Side-chain changes in a minibinder designed against RecX

The target was the regulatory protein RecX from Zetaproteobacteria, possibly represented by a single domain.

Target sequence: MRLQALNKEQLAAYSYAVRLLSQREFNTREMRERLAARDYDEAIVDVVIRQLKSDNYLSEQRYAEAFLRSRMKRGEAPWLAAQKARQKGAESSALQAALAELSEDYDDEQACRELLDQRDPGGIRFEEERVWQRQARFLRNKGHNSATILRVLKQR

Starting minibinder: MTKEEILKELEEVLEEVTLDPRGELKFKAIKALMMAYALEKGLSEAKAEEYAEKVEDFYEENPNGSEEEYREELKKIIEELKKEEN

The predicted pose of the binder on its target:
Amino acid sequence: MRLQALNKEQLAAYSYAVRLLSQREFNTREMRERLAARDYDEAIVDVVIRQLKSDNYLSEQRYAEAFLRSRMKRGEAPWLAAQKARQKGAESSALQAALAELSEDYDDEQACRELLDQRDPGGIRFEEERVWQRQARFLRNKGHNSATILRVLKQR
Amino acid sequence: MTKEEILKELEEVLEEVTLDPRGELKFKAIKALMMAYALEKGLSEAKAEEYAEKVEDFYEENPNGSEEEYREELKKIIEELKKEEN
């Protein structure tokens, strides 16, 4: 369906939606919530969502990939990033596909090493129990499993 | 939405015009708002499409324009649309 098939209310809602999409990717639930917050009724929202998907401006796949990449670049383990994406409304099948793709060559030990190198660029030893436990907690909070954390910390 | 509310949103989007990769979506928003304004003031669908095409034609004919050149031309098109009689 093209813009010329939309009525004036649908055009206004479409305009608002593409304005939001010009800033970042959105998932369908989030876009629906933003349109509803502008008091567009459900029928208008349904038409606009369909048009945005038809135009490829709204994509569950691109949202899931962008979210996971951003979180993983900051050091989060893929499964934790995926859990957070789901809480934000990412569509399940798109999220599973994005997770599978981004996890294919994921090296959990290397990711942990890079995080520790950022926090301790001089390679200072973790001889004090307090310091060692703080770094283990940091890696755990990024979603890394205990076996990987222990292996990486032991190697420093 | 009233004509005044649509024009207010047009003015906001005009200030957001950028040349980054996502800037194309801002032109799409302006195009959609111009069509909504045309229909709200009682113009035909054909006339609304005519103004949408003016926006598209300018964009296509000026791939190296500055943000200010785009903003100024869009303002001119909007002023023409405001004067259009139904």
């Amino acid at each position: 369906m093209r813009l010329q098939a939309l009525n004036k209310e649908q055009l206004a809602a479409y305009s608002y939606a593409v304005r939001l999409l010009s800033q970042r990717e959105f998932n369908t639930r989030e876009m629906r919530e933003r349109l509803a917050a502008r008091d567009y009724d459900e029928a208008i929202v349904d038409v606009v969502i369909r048009q945005l998907k038809s135009d490829n401006y709204l994509s569950e796949q691109r949202y899931a990939e962008a979210f996971l990449r951003s979180r993983m670049k900051r050091g989060e383990a893929p499964w934790l990033a995926a859990q957070k994406a789901r809480q934000k409304g990412a569509e399940s099948s798109a999220l599973q596909a994005a997770l599978a793709e981004l996890s294919e060559d994921y090296d959990d030990e290397q990711a942990c090493r890079e995080l520790l190198d950022q926090r301790d660029p001089g390679g200072i030893r973790f001889e004090e129990e307090r310091v060692w436990q703080r770094q283990a907690r940091f890696l755990r909070n990024k979603g890394h499993n205990s076996a990987t954390i222990l292996r990486v910390l032991k190697q420093r | 939405m009233t004509k005044e509310e649509i024009l207010k949103e047009l003015e906001e989007v005009l200030e957001e015009v950028t040349l980054d990769p996502r800037g194309e979506l801002k032109f799409k928003a302006i195009k959609a708002l111009m069509m909504a304004y045309a229909l709200e003031k009682g113009l035909s669908e054909a006339k609304a499409e005519e103004y949408a095409e003016k926006v598209e034609d300018f964009y296509e004919e000026n791939p190296n324009g500055s943000e200010e050149e785009y903003r100024e031309e869009l303002k001119k098109i909007i002023e023409e649309l405001k004067k259009e009689e139904n």

All structures and outcomes here came from computational prediction rather than measurement, and real binding may differ.

The first design carried Ala29Tyr, and predicted affinity fell. In the binder's second helix, Ala29 had rested against the target's Ser15 and Arg19, with its backbone hydrogen-bonded to Ser15. The variant could not be placed reliably on the target, probably because the helices met too closely here to admit an aromatic ring. The starting sequence remained the working design.

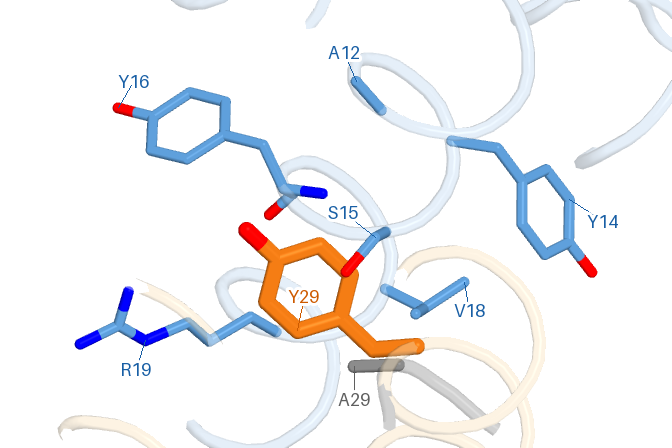
Ala29Tyr laid onto the earlier pose near the target's Ser15, Val18 and Arg19, with the old side chain gray, the new one orange and target residues blue. These views use one predicted model apiece and draw its polar contacts as dashes; the discussion ignores those that don't recur across predictions.

Val17Ile increased predicted affinity. Neither side chain at this binder loop position kept steady contact with the target, so the contacts did not explain the gain. The extra carbon may have helped settle the loop against the rest of the binder. Ile17 entered the working design.

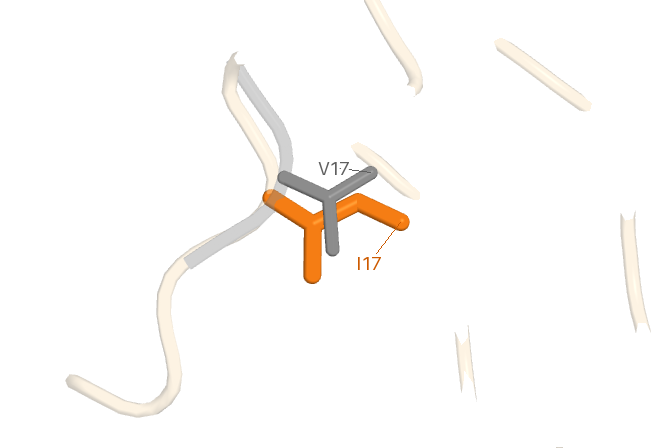
Val17Ile, with no target residue near enough to be drawn.

With Arg22Glu, computed binding went down sharply. Arg22, in the second helix, had formed a salt bridge with the target's Glu25, hydrogen-bonded to the backbone of Leu21 and Arg24, and lain against Ser22 and Arg24. The variant's position was uncertain, but glutamate cannot donate those hydrogen bonds and would be expected to repel Glu25. Arginine was retained.

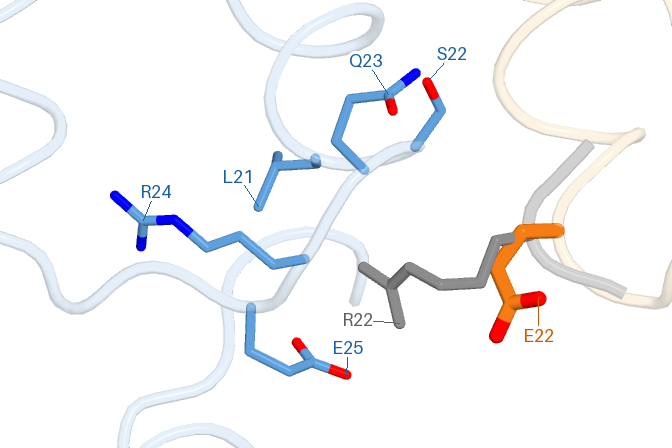
Arg22Glu beside the target's Leu21, Ser22, Arg24 and Glu25.

The Leu25Val design was predicted to bind much worse. Further along the same helix, Leu25 had nestled among the target's Leu21, Ser22 and Tyr57. No dependable complex emerged with valine, which is shorter, less suited to helices and perhaps unable to fill this largely nonpolar patch. Leucine stayed.

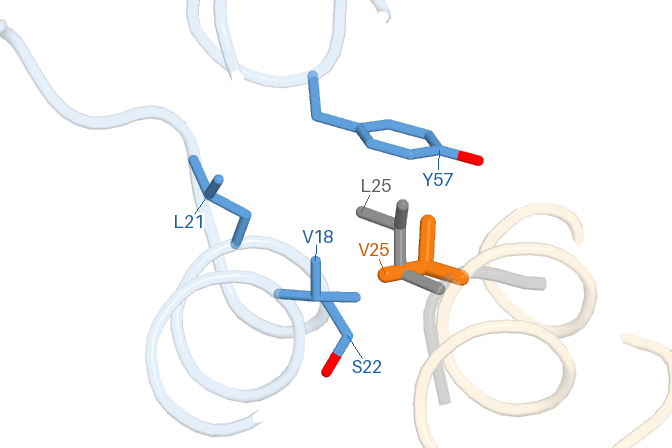
Leu25Val near the target's Val18, Leu21, Ser22 and Tyr57.

Predicted affinity fell steeply with Glu16Gln/Arg22Leu. Glu16, in the binder's first helix, had formed a salt bridge with the target's Arg19, which neutral glutamine cannot reproduce. Leucine likewise offered neither Arg22's charge for the target's Glu25 nor its hydrogen bonds to the nearby backbone. The binding geometry was unresolved, and the loss could not be divided between the changes. Both were discarded.

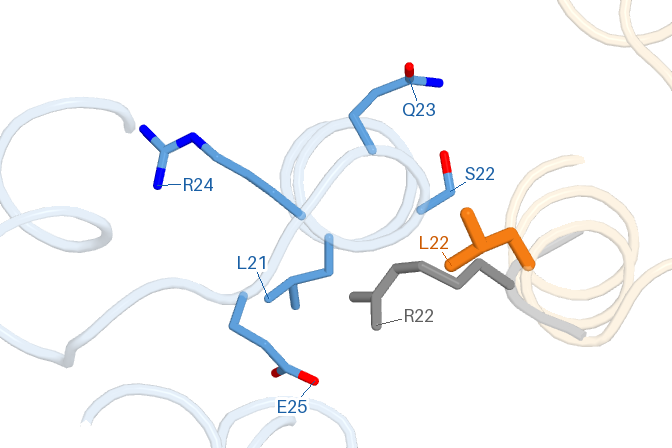
Arg22Leu beside the target's Leu21, Ser22, Arg24 and Glu25.

Lys26Gln brought a large decrease in predicted affinity and was also dropped. Lys26, in the second helix, had simply leaned on the target's Ser22, and the glutamine variant found no convincing placement. Lysine's long aliphatic stem or its charge may have mattered, but so modest a contact did not account for the size of the loss.

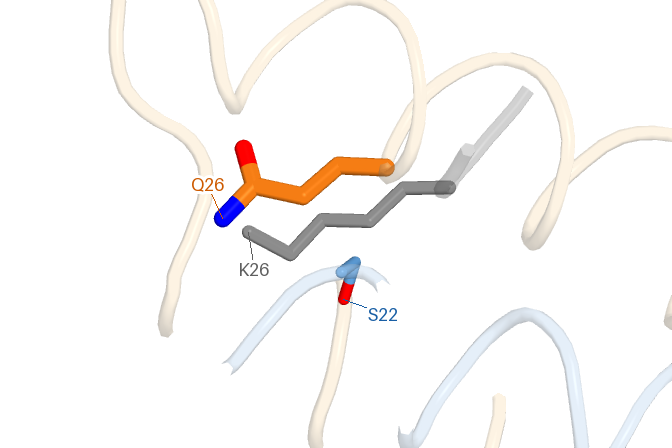
Lys26Gln next to the target's Ser22.

For Ala29Ile/Leu39Ile, computed binding went far down. The binder's Ala29 had sat against the target's Ser15, and Leu39, later in that helix, against Lys8. The model could not position the variant with confidence. Isoleucine branches close to the backbone and may have crowded position 29, as tyrosine seemed to, although the change at 39 could also have contributed. Neither was kept.

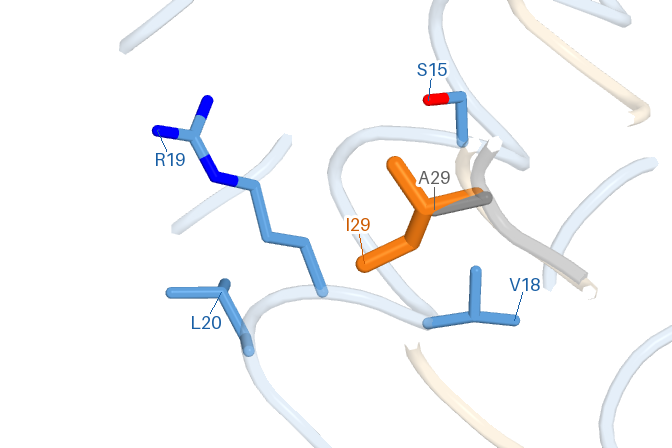
Ala29Ile laid onto the earlier pose near the target's Ser15, Val18 and Arg19.

Lys31Leu/Leu33Met left predicted affinity about the same. In the second helix, Lys31 had touched the target's Leu3, whereas leucine made no lasting contact. Met33, flexible and nonpolar, preserved Leu33's contact with the target's Ser15. Elsewhere, the binder's Arg22, Leu25 and Ala29 gained contacts with the target's Gln23, Val18 and Arg19, respectively. Hydrogen bonds were lost from Arg22 to the target's Arg24 backbone and from the Ala29 backbone to Ser15. These shifts may have offset one another, and the working design was unchanged.

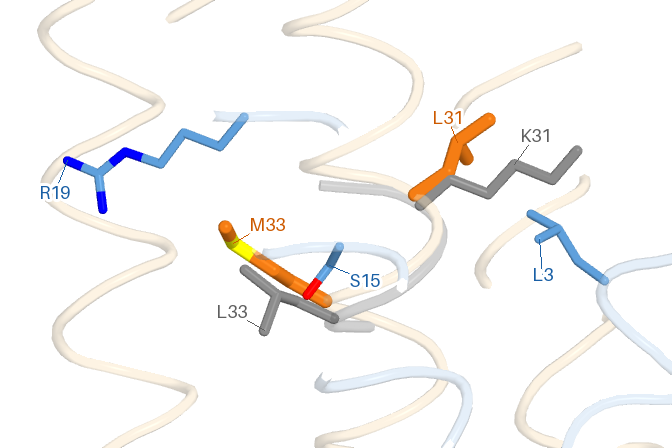
Lys31Leu/Leu33Met with the target's Leu3, Ser15 and Arg19.

Met1His lowered predicted affinity. At the binder's N-terminus, methionine had only grazed the target's Ala12 and Tyr40, while histidine lay against Tyr40 and hydrogen-bonded to it. The binder's Leu25 also reached the target's Val18, and the Ala29 backbone lost its hydrogen bond to Ser15. These contacts gave no clear reason for the decline, but they showed that a new hydrogen bond need not improve a design. Methionine was kept.

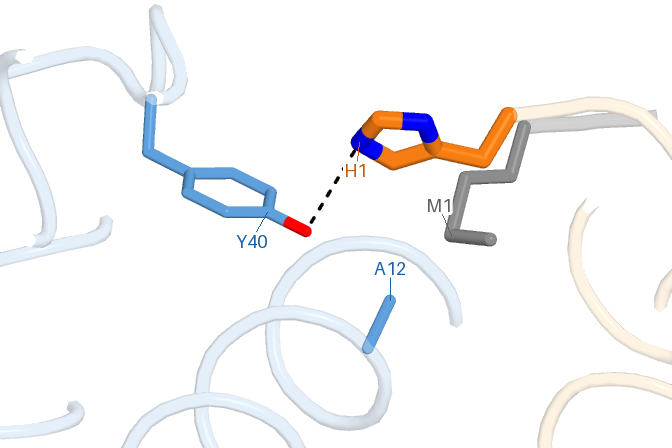
Met1His near the target's Ala12 and Tyr40.

The design with Ala32Arg was predicted to bind far worse and was set aside. Ala32, in the second helix, had faced the target's Ser15 with only a methyl group. No trustworthy arrangement was found for the arginine variant, suggesting that a long, charged side chain had little room between the helices.

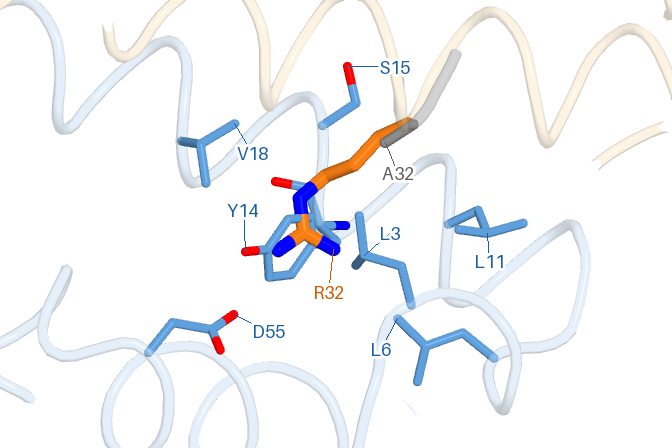
Ala32Arg laid onto the earlier pose among the target's Leu11, Tyr14, Ser15 and Val18.

Met1Ser/Glu49Lys decreased predicted affinity greatly. The binder's Met1 had brushed the target's Ala12 and Tyr40, and Glu49, in the third helix, had rested on Gln4. How the variant would sit was unclear. Reversing a charge near the target's basic N-terminal stretch might have been unfavorable, but its effect could not be separated from shortening residue 1. Neither change was carried forward.

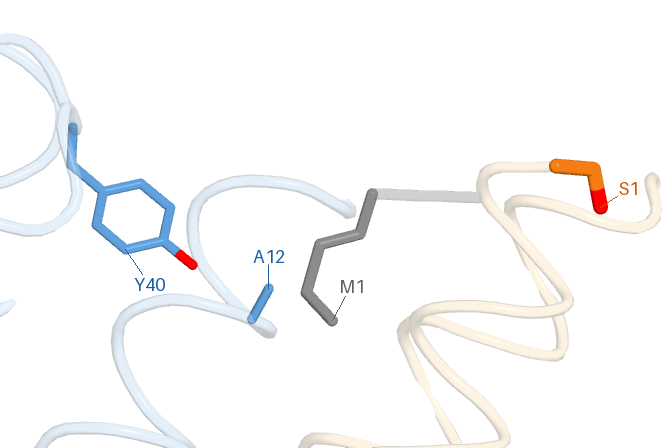
Met1Ser laid onto the earlier pose near the target's Ala12 and Tyr40.

With Ala32Asn, predicted affinity fell heavily. The binder's alanine had fitted against the target's Ser15, and its replacement again gave no reliable complex. Asparagine is neutral and much smaller than arginine, so the two results together suggested a site intolerant of added bulk or polarity. Alanine remained.

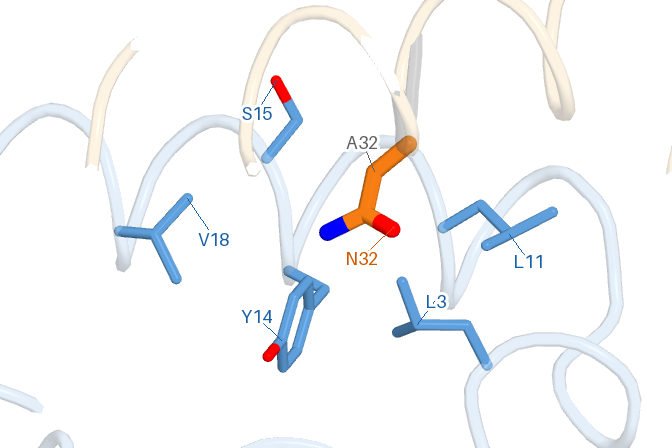
Ala32Asn laid onto the earlier pose near the target's Leu11, Tyr14 and Ser15.

Leu25Glu/Leu39Asn sent computed binding down by a wide margin. The binder's Leu25 had covered the target's Leu21, Ser22 and Tyr57, and Leu39 had lain along Lys8. The variant's orientation was uncertain. Both changes replaced nonpolar contact surface with groups that are costly to withdraw from water, so either or both could have been responsible. The leucines were retained.

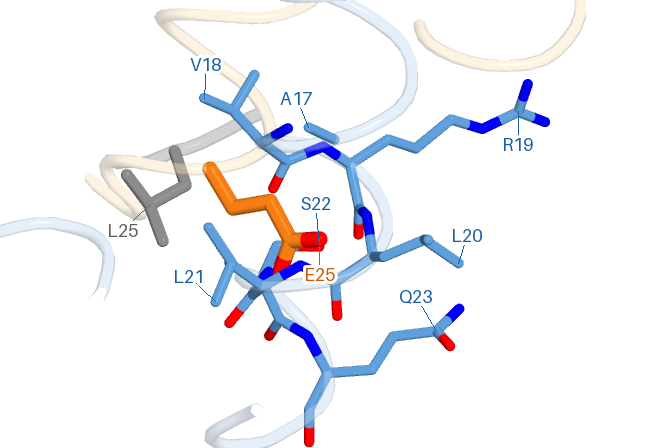
Leu25Glu laid onto the earlier pose near the target's Val18, Leu21 and Ser22.

Glu24His raised predicted affinity substantially. Glu24, early in the second helix, had made no consistent target contact. Histidine lightly touched the target's Tyr57, and the neighboring binder residue Leu25 gained a contact with Val18. These additions seemed small for so large a gain, and the Val18 contact had also appeared in designs that did not improve. Removing a negative charge beside the nonpolar patch may have helped. His24 joined Ile17 in the working design.

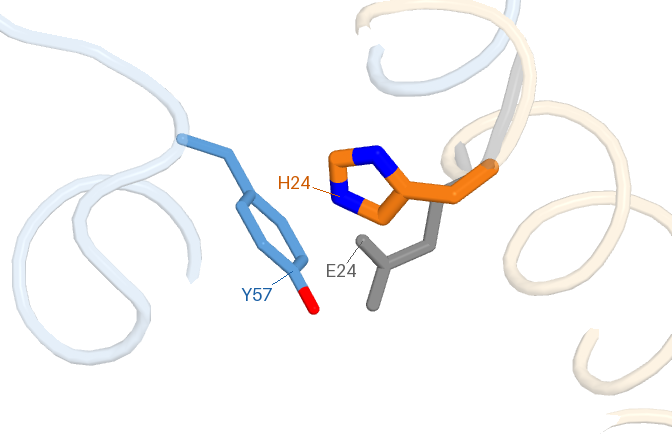
Glu24His beside the target's Tyr57.

The Leu25Phe/Lys31Gln design was predicted to bind better. The binder's Phe25 met the same target residues as leucine had: Val18, Leu21, Ser22 and Tyr57. Gln31, like the lysine before it, only skimmed the target's Leu3. The binder's Ala29 gained a contact with the target's Arg19 and lost its backbone hydrogen bond to Ser15. A broader ring plausibly filled the patch more completely, consistent with the poor result for valine, but neither change was tested alone. Both were adopted.

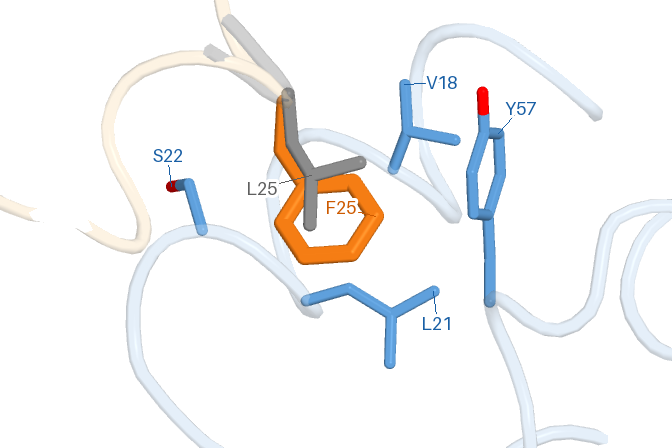
Leu25Phe among the target's Val18, Leu21, Ser22 and Tyr57.

The best design overall thus carried Val17Ile/Glu24His/Leu25Phe/Lys31Gln. Its predicted affinity was far higher than that of the start, and its interface was modelled with confidence.

Final minibinder: MTKEEILKELEEVLEEITLDPRGHFKFKAIQALMMAYALEKGLSEAKAEEYAEKVEDFYEENPNGSEEEYREELKKIIEELKKEEN

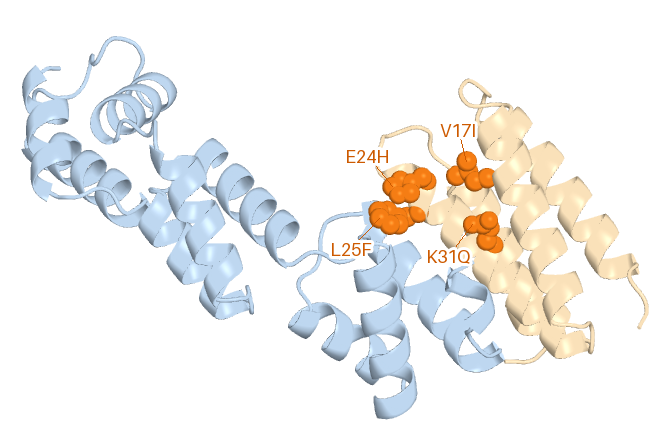
The final complex, with the target pale blue, the binder pale orange and the side chains that differ from the start shown as orange spheres.

The predictions favored a binder whose second helix lay closely along the target's N-terminal helix. At one end, they favored Arg22, pairing with the target's Glu25 and hydrogen-bonding to the adjacent backbone, and a large nonpolar residue at 25 against the target's Val18, Leu21, Ser22 and Tyr57. Nearby, the binder did better with histidine than glutamate at 24, lysine than glutamine at 26, and isoleucine than valine in the loop at 17. In the middle, the predictions favored small alanines at binder positions 29 and 32, opposite the target's Ser15.

Other modelled contacts were tested only in combination or not at all. Nonpolar Leu33, Met35 and Leu39 of the binder covered the target's Ser15, Leu3, Leu11 and Lys8. The binder's Val13, Lys28 and Glu49 rested on the target's Arg19, Tyr57 and Gln4, respectively. Acidic Glu9, Glu12 and Glu16 of the binder paired with the target's Arg19, Glu9 also with Arg38, and Glu40 with Lys8. The predictions argued for preserving these charge pairs and against removing the positive charge at binder position 22, placing a short or charged side chain at 25, or adding bulk at 29 or 32.